The target is imidazole glycerol phosphate synthase subunit HisH, from Actinomycetes.

Target sequence: MIPHMGWNTVDAAPGSQLFAGLDAGTRFYFVHSYAVQKWELETPGESPIAPPLVTWATHHVPFVAAVENGPLAATQFHPEKSGDAGAVLLSNWVKGIS

Starting minibinder sequence: QKLSKEEREMRRRIREFLRLIARQIRINAGEEVEEEEELTEEDWDRLEDFFLPAMDSKSMKRIVKSAKSPDEMFEKLKEYYRKVYYEDQ

Predicted starting complex, target first:
């Protein structure tokens, strides 16, 4: 696990609602001691939810920066500390839950 | 008792989403994963490193409206997710 403190970009999942309107060079603030480097639930046949959209970032190695399943989302970065980009992301999320 | 059908369904989806993420974190850590396993305090500690904005719209609006700072909003969201997870609905 590689600690990550600082600003970084993400490779937004195709069709992402969370990252709508944000350019590929947009940076978000990360502060974490570990990261999910594998997303291995490719066979959710018994799962009640569809597989989520996965957005990746890179800090030495690829890691999961965000996941989305309709109005449900989780991010490894902190939108509340990511300035204007964070505000846009939170606005996109609020629109999706209505 | 005042939850709509939509709100109950969203809370069920939130619980399953939390279990999915916690399971992925365990797999990434090289841990065994069992079906039907409840979240432990270690799972919750790991989930706290994620910003989890998903919720039903009524609860989200209340938390956003009542929070006085981004940090307070974040803490209220984490408390909400624990509450929804242990609800017997």
């Amino acid at each position: 696990m590689i600690p990550h403190m600082g600003w970084n970009t993400v490779d937004a999942a195709p069709g992402s609602q969370l990252f709508a309107g944000l350019d590929a060079g947009t940076r978000f603030y990360f502060v974490h001691s570990y990261a999910v480097q594998k997303w291995e639930l490719e066979t959710p046949g018994e799962s009640p939810i569809a597989p989520p959209l996965v957005t990746w970032a890179t800090h030495h190695v690829p890691f999961v920066a965000a996941v989305e399943n309709g109005p449900l989302a989780a991010t490894q970065f902190h939108p509340e500390k990511s300035g204007d980009a964070g505000a846009v992301l939170l606005s996109n999320w609020v629109k999706g839950i209505s | 008792q005042k939850l709509s059908k939509e709100e109950r369904e969203m809370r069920r989806r939130i619980r399953e989403f939390l279990r999915l993420i916690a399971r992925q974190i365990r797999i990434n850590a090289g841990e065994e994963v069992e079906e039907e396993e409840e979240l432990t305090e270690e799972d919750w500690d790991r989930l706290e490193d994620f910003f989890l904005p998903a919720m039903d719209s009524k609860s989200m609006k209340r938390i956003v409206k009542s929070a006085k700072s981004p940090d307070e909003m974040f803490e209220k969201l984490k408390e909400y997710y624990r509450k929804v997870y242990y609800e017997d609905q």

All structures and binding effects here are predicted by computer, not measured.

## Mutant 1

Phe50Leu, in a binder loop, leaves predicted affinity about level with the starting design, which remains the incumbent, or best design so far. Leucine lies against the target's Gln76 just as phenylalanine does, suggesting that this contact does not require an aromatic ring.

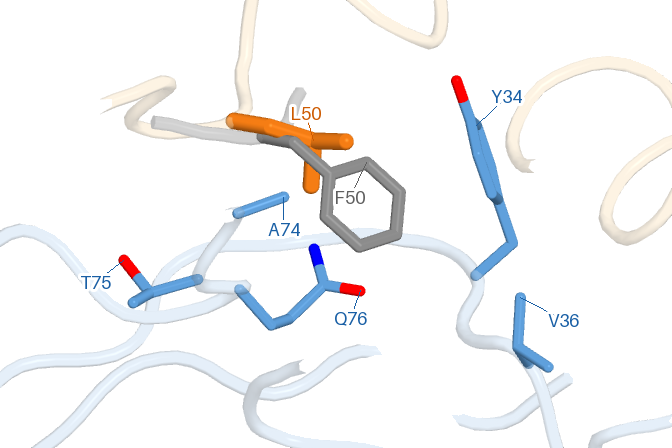
Phe50Leu near the target's Tyr34 and Gln76, with the old side chain in gray, the new one in orange and target residues in blue. Dashes in these pictures mark polar contacts in a single prediction; the text counts only contacts that most of the models share.

## Mutant 2

With Met55Val in a loop and Met60Tyr in helix 3, the binder is predicted to bind more tightly. Tyr60 keeps methionine's contacts with the target's Trp93 and Ile97 and adds Val94, while position 55 only trades a glancing touch on Trp93 for one on Ile97. A broad ring may cover this hydrophobic target helix better, though neither edit is tested alone. Both enter the incumbent.

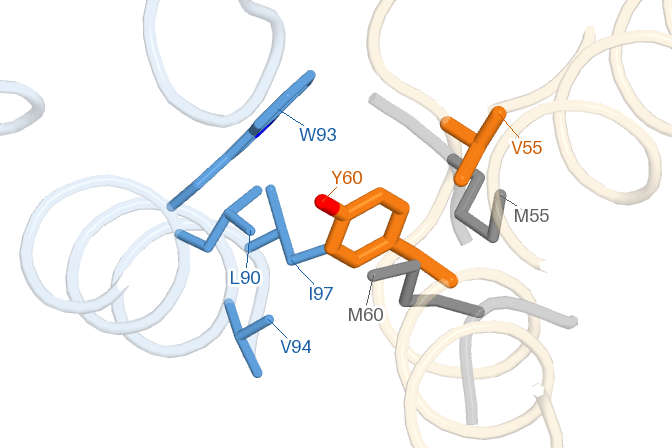
Met60Tyr and Met55Val beside the target's Trp93, Val94 and Ile97.

## Mutant 3

The loop edits Phe50Tyr and Val55Ala come out behind in the prediction and are dropped. Tyr50 adds a hydrogen bond to the target's Gln76 and packing against Tyr34 and Thr75, while Ala55 only skims Trp93 and Ile97. The added contacts do not explain the decline.

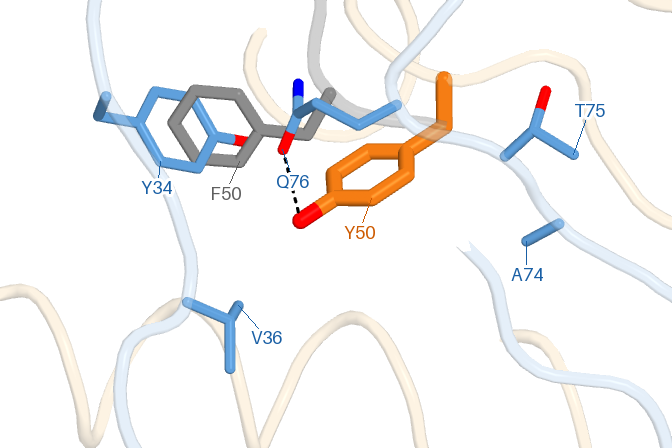
Phe50Tyr among the target's Tyr34, Thr75 and Gln76.

## Mutant 4

Glu16Arg in helix 1 and Pro70Asp in helix 4 make the binder far less likely to bind, by the model. In the incumbent, Glu16 has no lasting target contact and Pro70 rests against the target's Glu80. The mutant cannot be placed reliably, so its contacts are unknown. Aspartate might repel Glu80, but the charge reversal at 16 could also matter. Neither edit is kept.

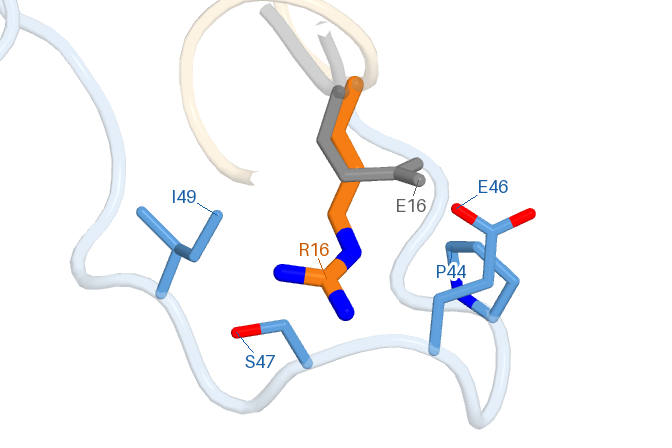
Glu16Arg near the target's Pro44, Glu46 and Ile49.

## Mutant 5

Ser57Trp and Tyr60Leu, both in helix 3, are together expected to hurt, so the incumbent stands. Despite its bulk, Trp57 reaches only the target's Ile97, as serine does. Leu60 holds on to Trp93 and Ile97 but loses Val94, which fits the idea that tyrosine's reach is useful, although Trp57 may share the cost.

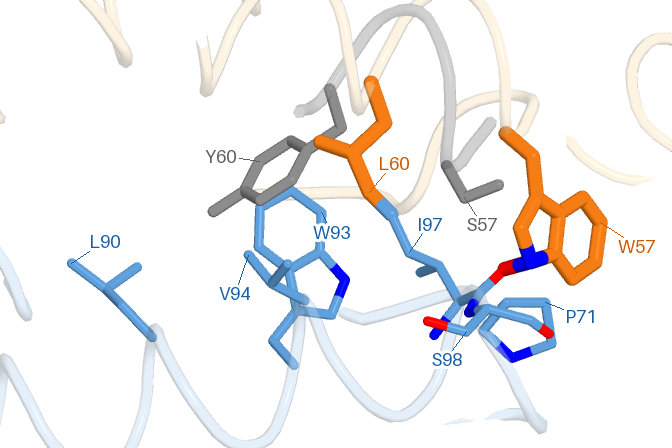
Tyr60Leu and Ser57Trp along the target's Trp93, Val94 and Ile97.

## Mutant 6

Combining Leu20Pro in helix 1 with the loop edit Phe50His gives much lower predicted affinity, and both are discarded. The incumbent's Leu20 sits against the target's Trp39 and Leu41, and its Phe50 against Gln76; no dependable pose emerges for the mutant. Proline lacks the backbone NH that a helix relies on and may distort helix 1, though the more polar histidine could contribute.

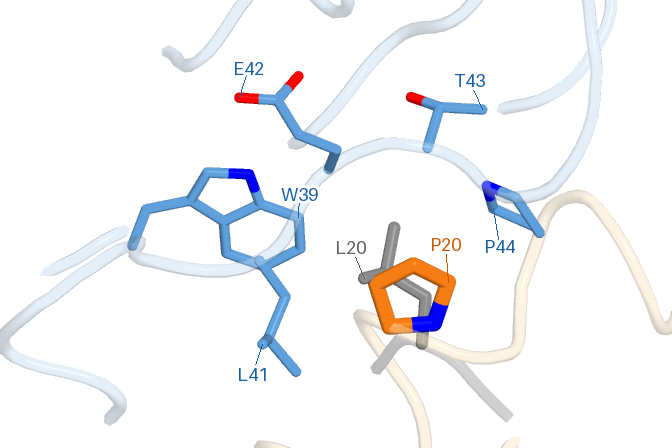
Leu20Pro, laid onto the earlier design's pose, near the target's Trp39 and Leu41.

## Mutant 7

Arg13His, in helix 1, is predicted to bind more weakly and is not kept. Arginine brushes the target's Ile49, Asn69, Pro71 and Leu72, whereas the shorter histidine settles on Leu72. Farther along the helix, binder Asn28 loses its hydrogen bond to the backbone of target Lys38. Arginine's length or charge may matter, but the contacts give no firm explanation.

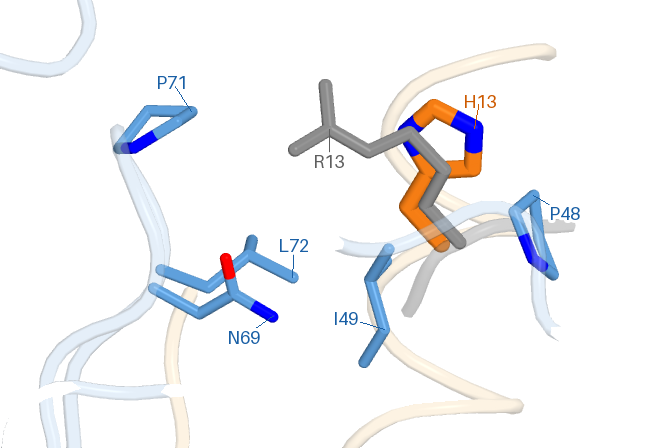
Arg13His near the target's Ile49, Asn69, Pro71 and Leu72.

## Mutant 8

Gln24Asn in helix 1 and Pro53Phe in the binder's strand come out ahead in the prediction, and both join the incumbent. Asn24 keeps glutamine's packing on the target's Trp39 and its hydrogen bond to the Glu40 backbone, and adds packing and a backbone bond at Leu41.

The change at 53 is more extensive. Proline hardly meets the target's Ala73 and Trp93, whereas phenylalanine nestles among Ala73, Thr75, Pro79, Leu89, Leu90 and Trp93. It also supplies a backbone NH and forms a main-chain hydrogen bond with Ala73. Better strand pairing and a filled hydrophobic pocket plausibly help, though the edits are not separated.

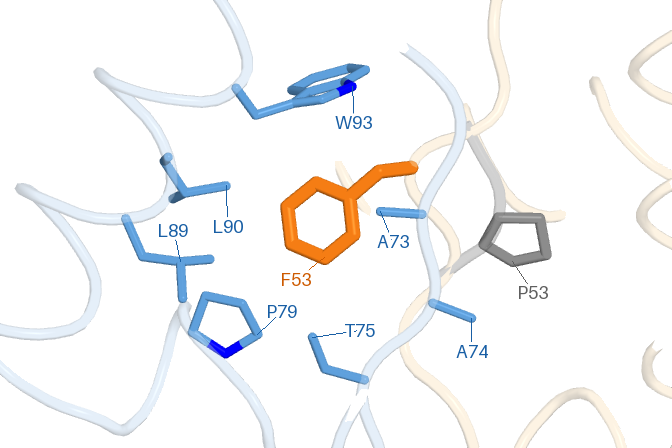
Pro53Phe among the target's Ala73, Pro79, Leu90 and Trp93, with the old binder laid onto the new pose.

## Mutant 9

Predicted affinity falls sharply with Glu16Leu and Phe17Ile in helix 1, and the incumbent is retained. Leu16 gains a contact with the target's Ile49. Phe17, however, spans the target's Val67, Asn69, Leu72, Ala73 and Ala74, while Ile17 reaches only Leu72. The short, branched side chain probably leaves this patch poorly covered.

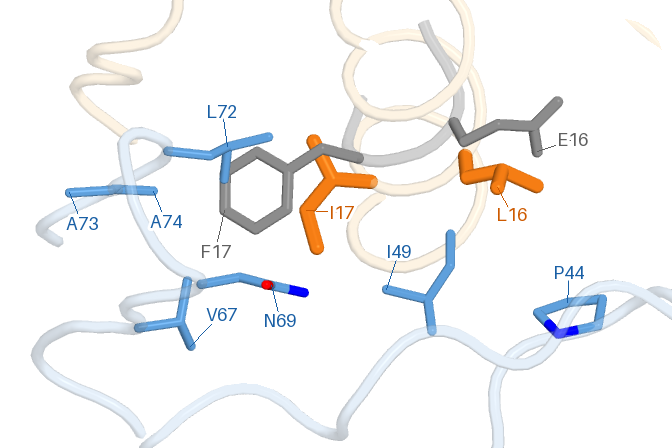
Phe17Ile and Glu16Leu near the target's Ile49, Val67, Leu72 and Ala74.

## Mutant 10

Phe51Arg, in the strand, is expected to help and is carried into the incumbent. Both residues pair with the backbone of the target's Thr75 and lie against Pro79. Where phenylalanine merely touches the target's Glu80, arginine forms a salt bridge, and it also packs against and hydrogen-bonds to His78. A positive charge appears to suit this acidic spot.

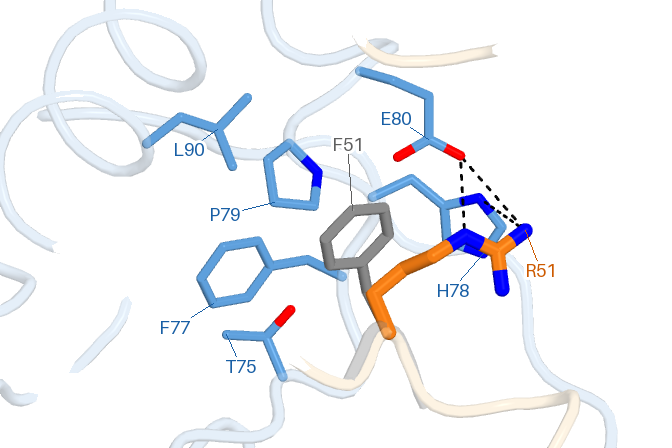
Phe51Arg beside the target's Thr75, His78, Pro79 and Glu80.

## Mutant 11

With Ala54Lys just after the strand and Phe74Trp in helix 4, the binder is predicted to bind far more weakly; both edits are dropped. Position 54 only grazes the target around Leu72 and Trp93 in either form. Phe74 rests on the target's Pro79, Glu80 and Leu90, but Trp74 finds no stable contact. The larger ring may not fit, although lysine's part is unresolved.

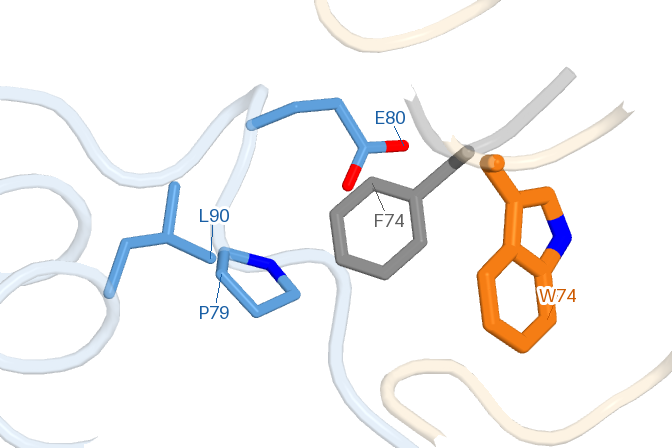
Phe74Trp near the target's Pro79, Glu80 and Leu90.

## Mutant 12

Asn24Gln in helix 1 and Asp49Glu in helix 2 make no appreciable difference in the prediction, so the incumbent stays. Gln24 meets the target's Trp39 and Glu40 as asparagine does. Glu49 keeps aspartate's contact with the target's Tyr34, reaches His32, and hydrogen-bonds to Ser33 and Gln76. These bonds may only replace bonds to water, or the two edits may offset each other.

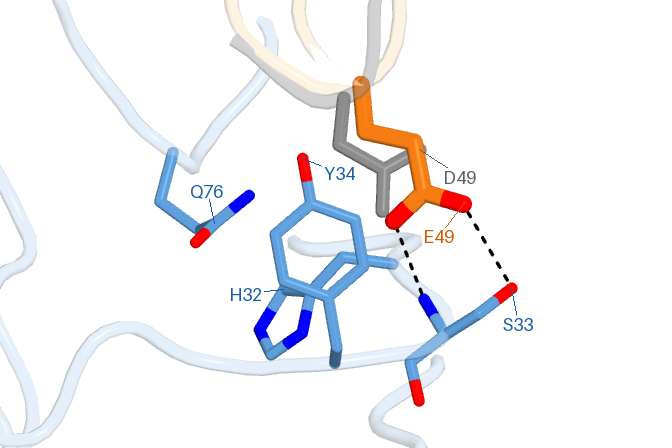
Asp49Glu beside the target's His32, Ser33, Tyr34 and Gln76.

## Mutant 13

Predicted affinity is higher with Ile27Leu in helix 1, Asp49Lys in helix 2 and Leu77Phe in helix 4, and all three pass into the incumbent. Leu27 lies on the target's Leu41, as isoleucine does. Lys49 gives up the target's Tyr34 and only skirts Gln76. Phe77 reaches the target's Trp93, where leucine makes no consistent contact. This aromatic packing is a plausible source of the gain, but no edit is isolated.

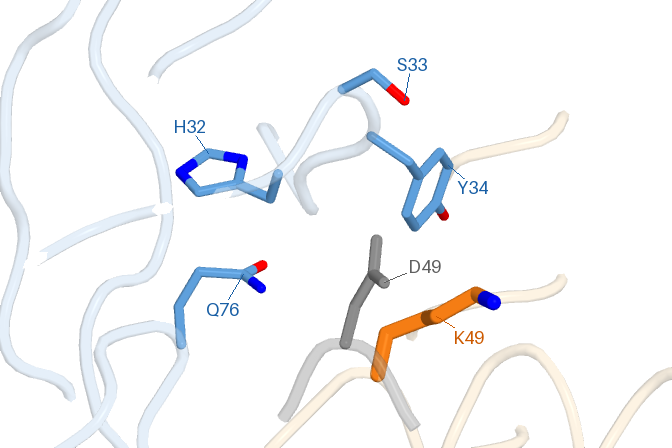
Asp49Lys near the target's Tyr34 and Gln76.

## Mutant 14

Phe74Ala and Phe77Asp, both in helix 4, fall far behind in the prediction and are set aside. Position 74 loses the target's Glu80 and position 77 loses Trp93, with nothing in their place. Swapping two rings for a methyl group and a charge probably strips hydrophobic packing from the interface, and perhaps from the binder's own core.

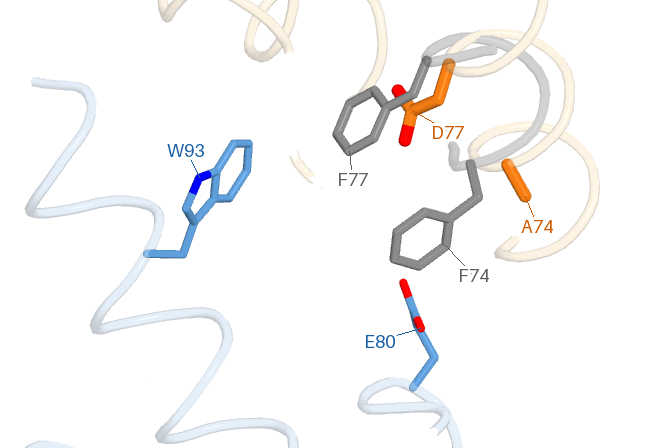
Phe77Asp and Phe74Ala near the target's Trp93 and Glu80.

## Mutant 15

The loop edit Val55Pro leaves the binder less likely to bind, by the model, and is not adopted. Valine now rests against the target's Trp93, whereas proline only brushes Pro71, Leu72 and Ile97. Nearby, binder Leu52 loses the target's Ala74, so proline's constrained backbone may also shift the strand.

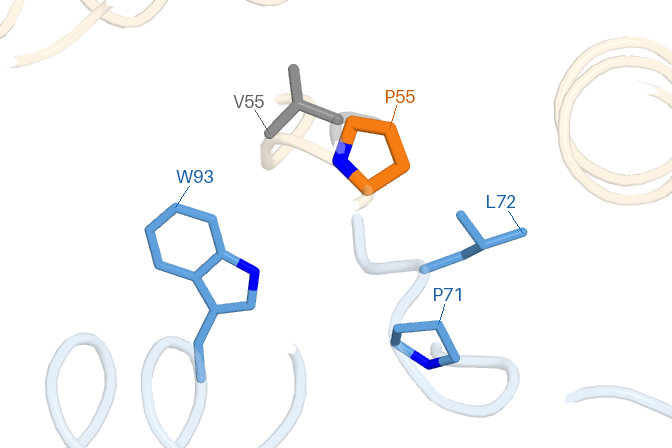
Val55Pro near the target's Pro71, Leu72 and Trp93.

## Mutant 16

Phe17Met, in helix 1, is expected to hurt badly, and the incumbent holds. Methionine keeps the target's Asn69 and Leu72 and picks up Pro52 and Val67, but loses Ala73 and Ala74. Isoleucine loses those same alanines in mutant 9. Hydrophobicity alone therefore seems insufficient: a flat ring probably covers this stretch of target strand better.

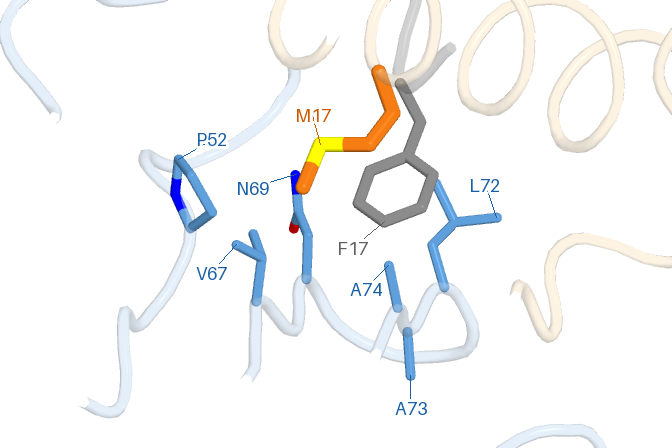
Phe17Met among the target's Val67, Asn69, Leu72, Ala73 and Ala74.

## Mutant 17

Arg51Phe restores the strand's original residue and gives much lower predicted affinity, so arginine stays. Backbone pairing with the target's Thr75 and packing on His78 and Pro79 survive, but the salt bridge to Glu80 disappears. Together with mutant 10, this points to the charge pair as arginine's main advantage.

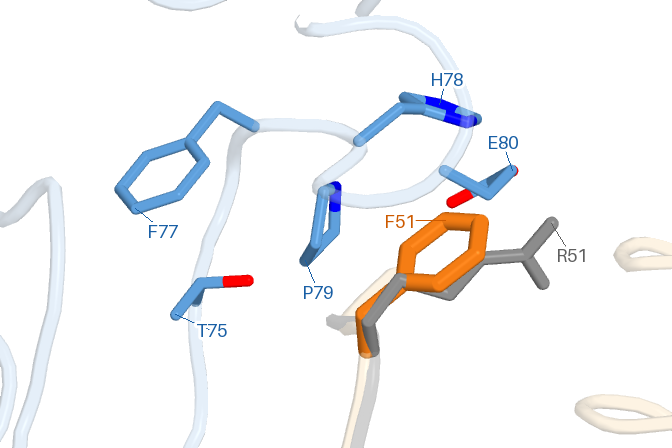
Arg51Phe beside the target's His78, Pro79 and Glu80.

## The final design

The best design is mutant 13, which carries Gln24Asn, Ile27Leu, Asp49Lys, Phe51Arg, Pro53Phe, Met55Val, Met60Tyr and Leu77Phe. It comes out far ahead of the start in the prediction, with a confidently modelled interface.

Final sequence: QKLSKEEREMRRRIREFLRLIARNIRLNAGEEVEEEEELTEEDWDRLEKFRLFAVDSKSYKRIVKSAKSPDEMFEKFKEYYRKVYYEDQ

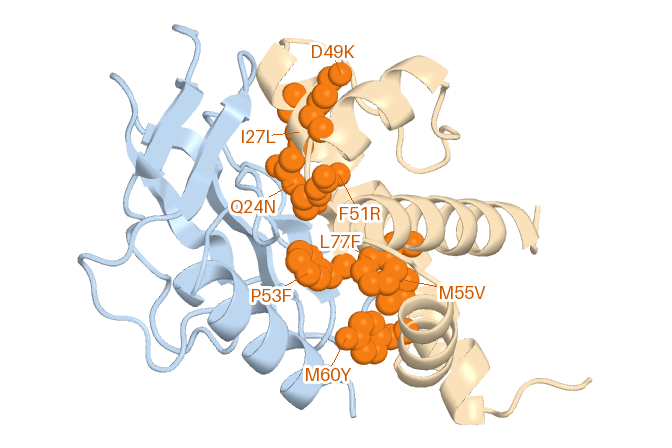
The final complex, with the target in pale blue, the binder in pale orange and side chains that differ from the start as orange spheres.

## What this target wants

The predictions favor a binder strand that pairs through positions 51 and 53 with the backbone of the target's Thr75 and Ala73. Single edits give the firmest evidence on side chains: arginine at 51 facing the target's Glu80, and phenylalanine at 17 over Leu72, Ala73 and Ala74. More modestly, they favor arginine over histidine at 13 and valine over proline at 55.

Combined edits suggest aromatic cover for the target's hydrophobic helix, with binder Phe53, Tyr60 and Phe77 all meeting Trp93, and Phe74 retained beside Glu80. On the other side, binder Leu20, Asn24 and Leu27 lie along the target's Trp39 to Leu41 loop, where Asn24 and Asn28 offer side-chain amides to the target backbone. Position 50 accepts leucine or phenylalanine.

The predictions disfavor aliphatic replacements at 17 and loss of the positive charge at 51. Less certainly, because these edits come in pairs, they disfavor proline within helix 1, an acid at 70, and small, charged or oversized replacements for the helix 4 phenylalanines. Extra hydrogen bonds from positions 49 and 50 bring no predicted gain in the combinations tried.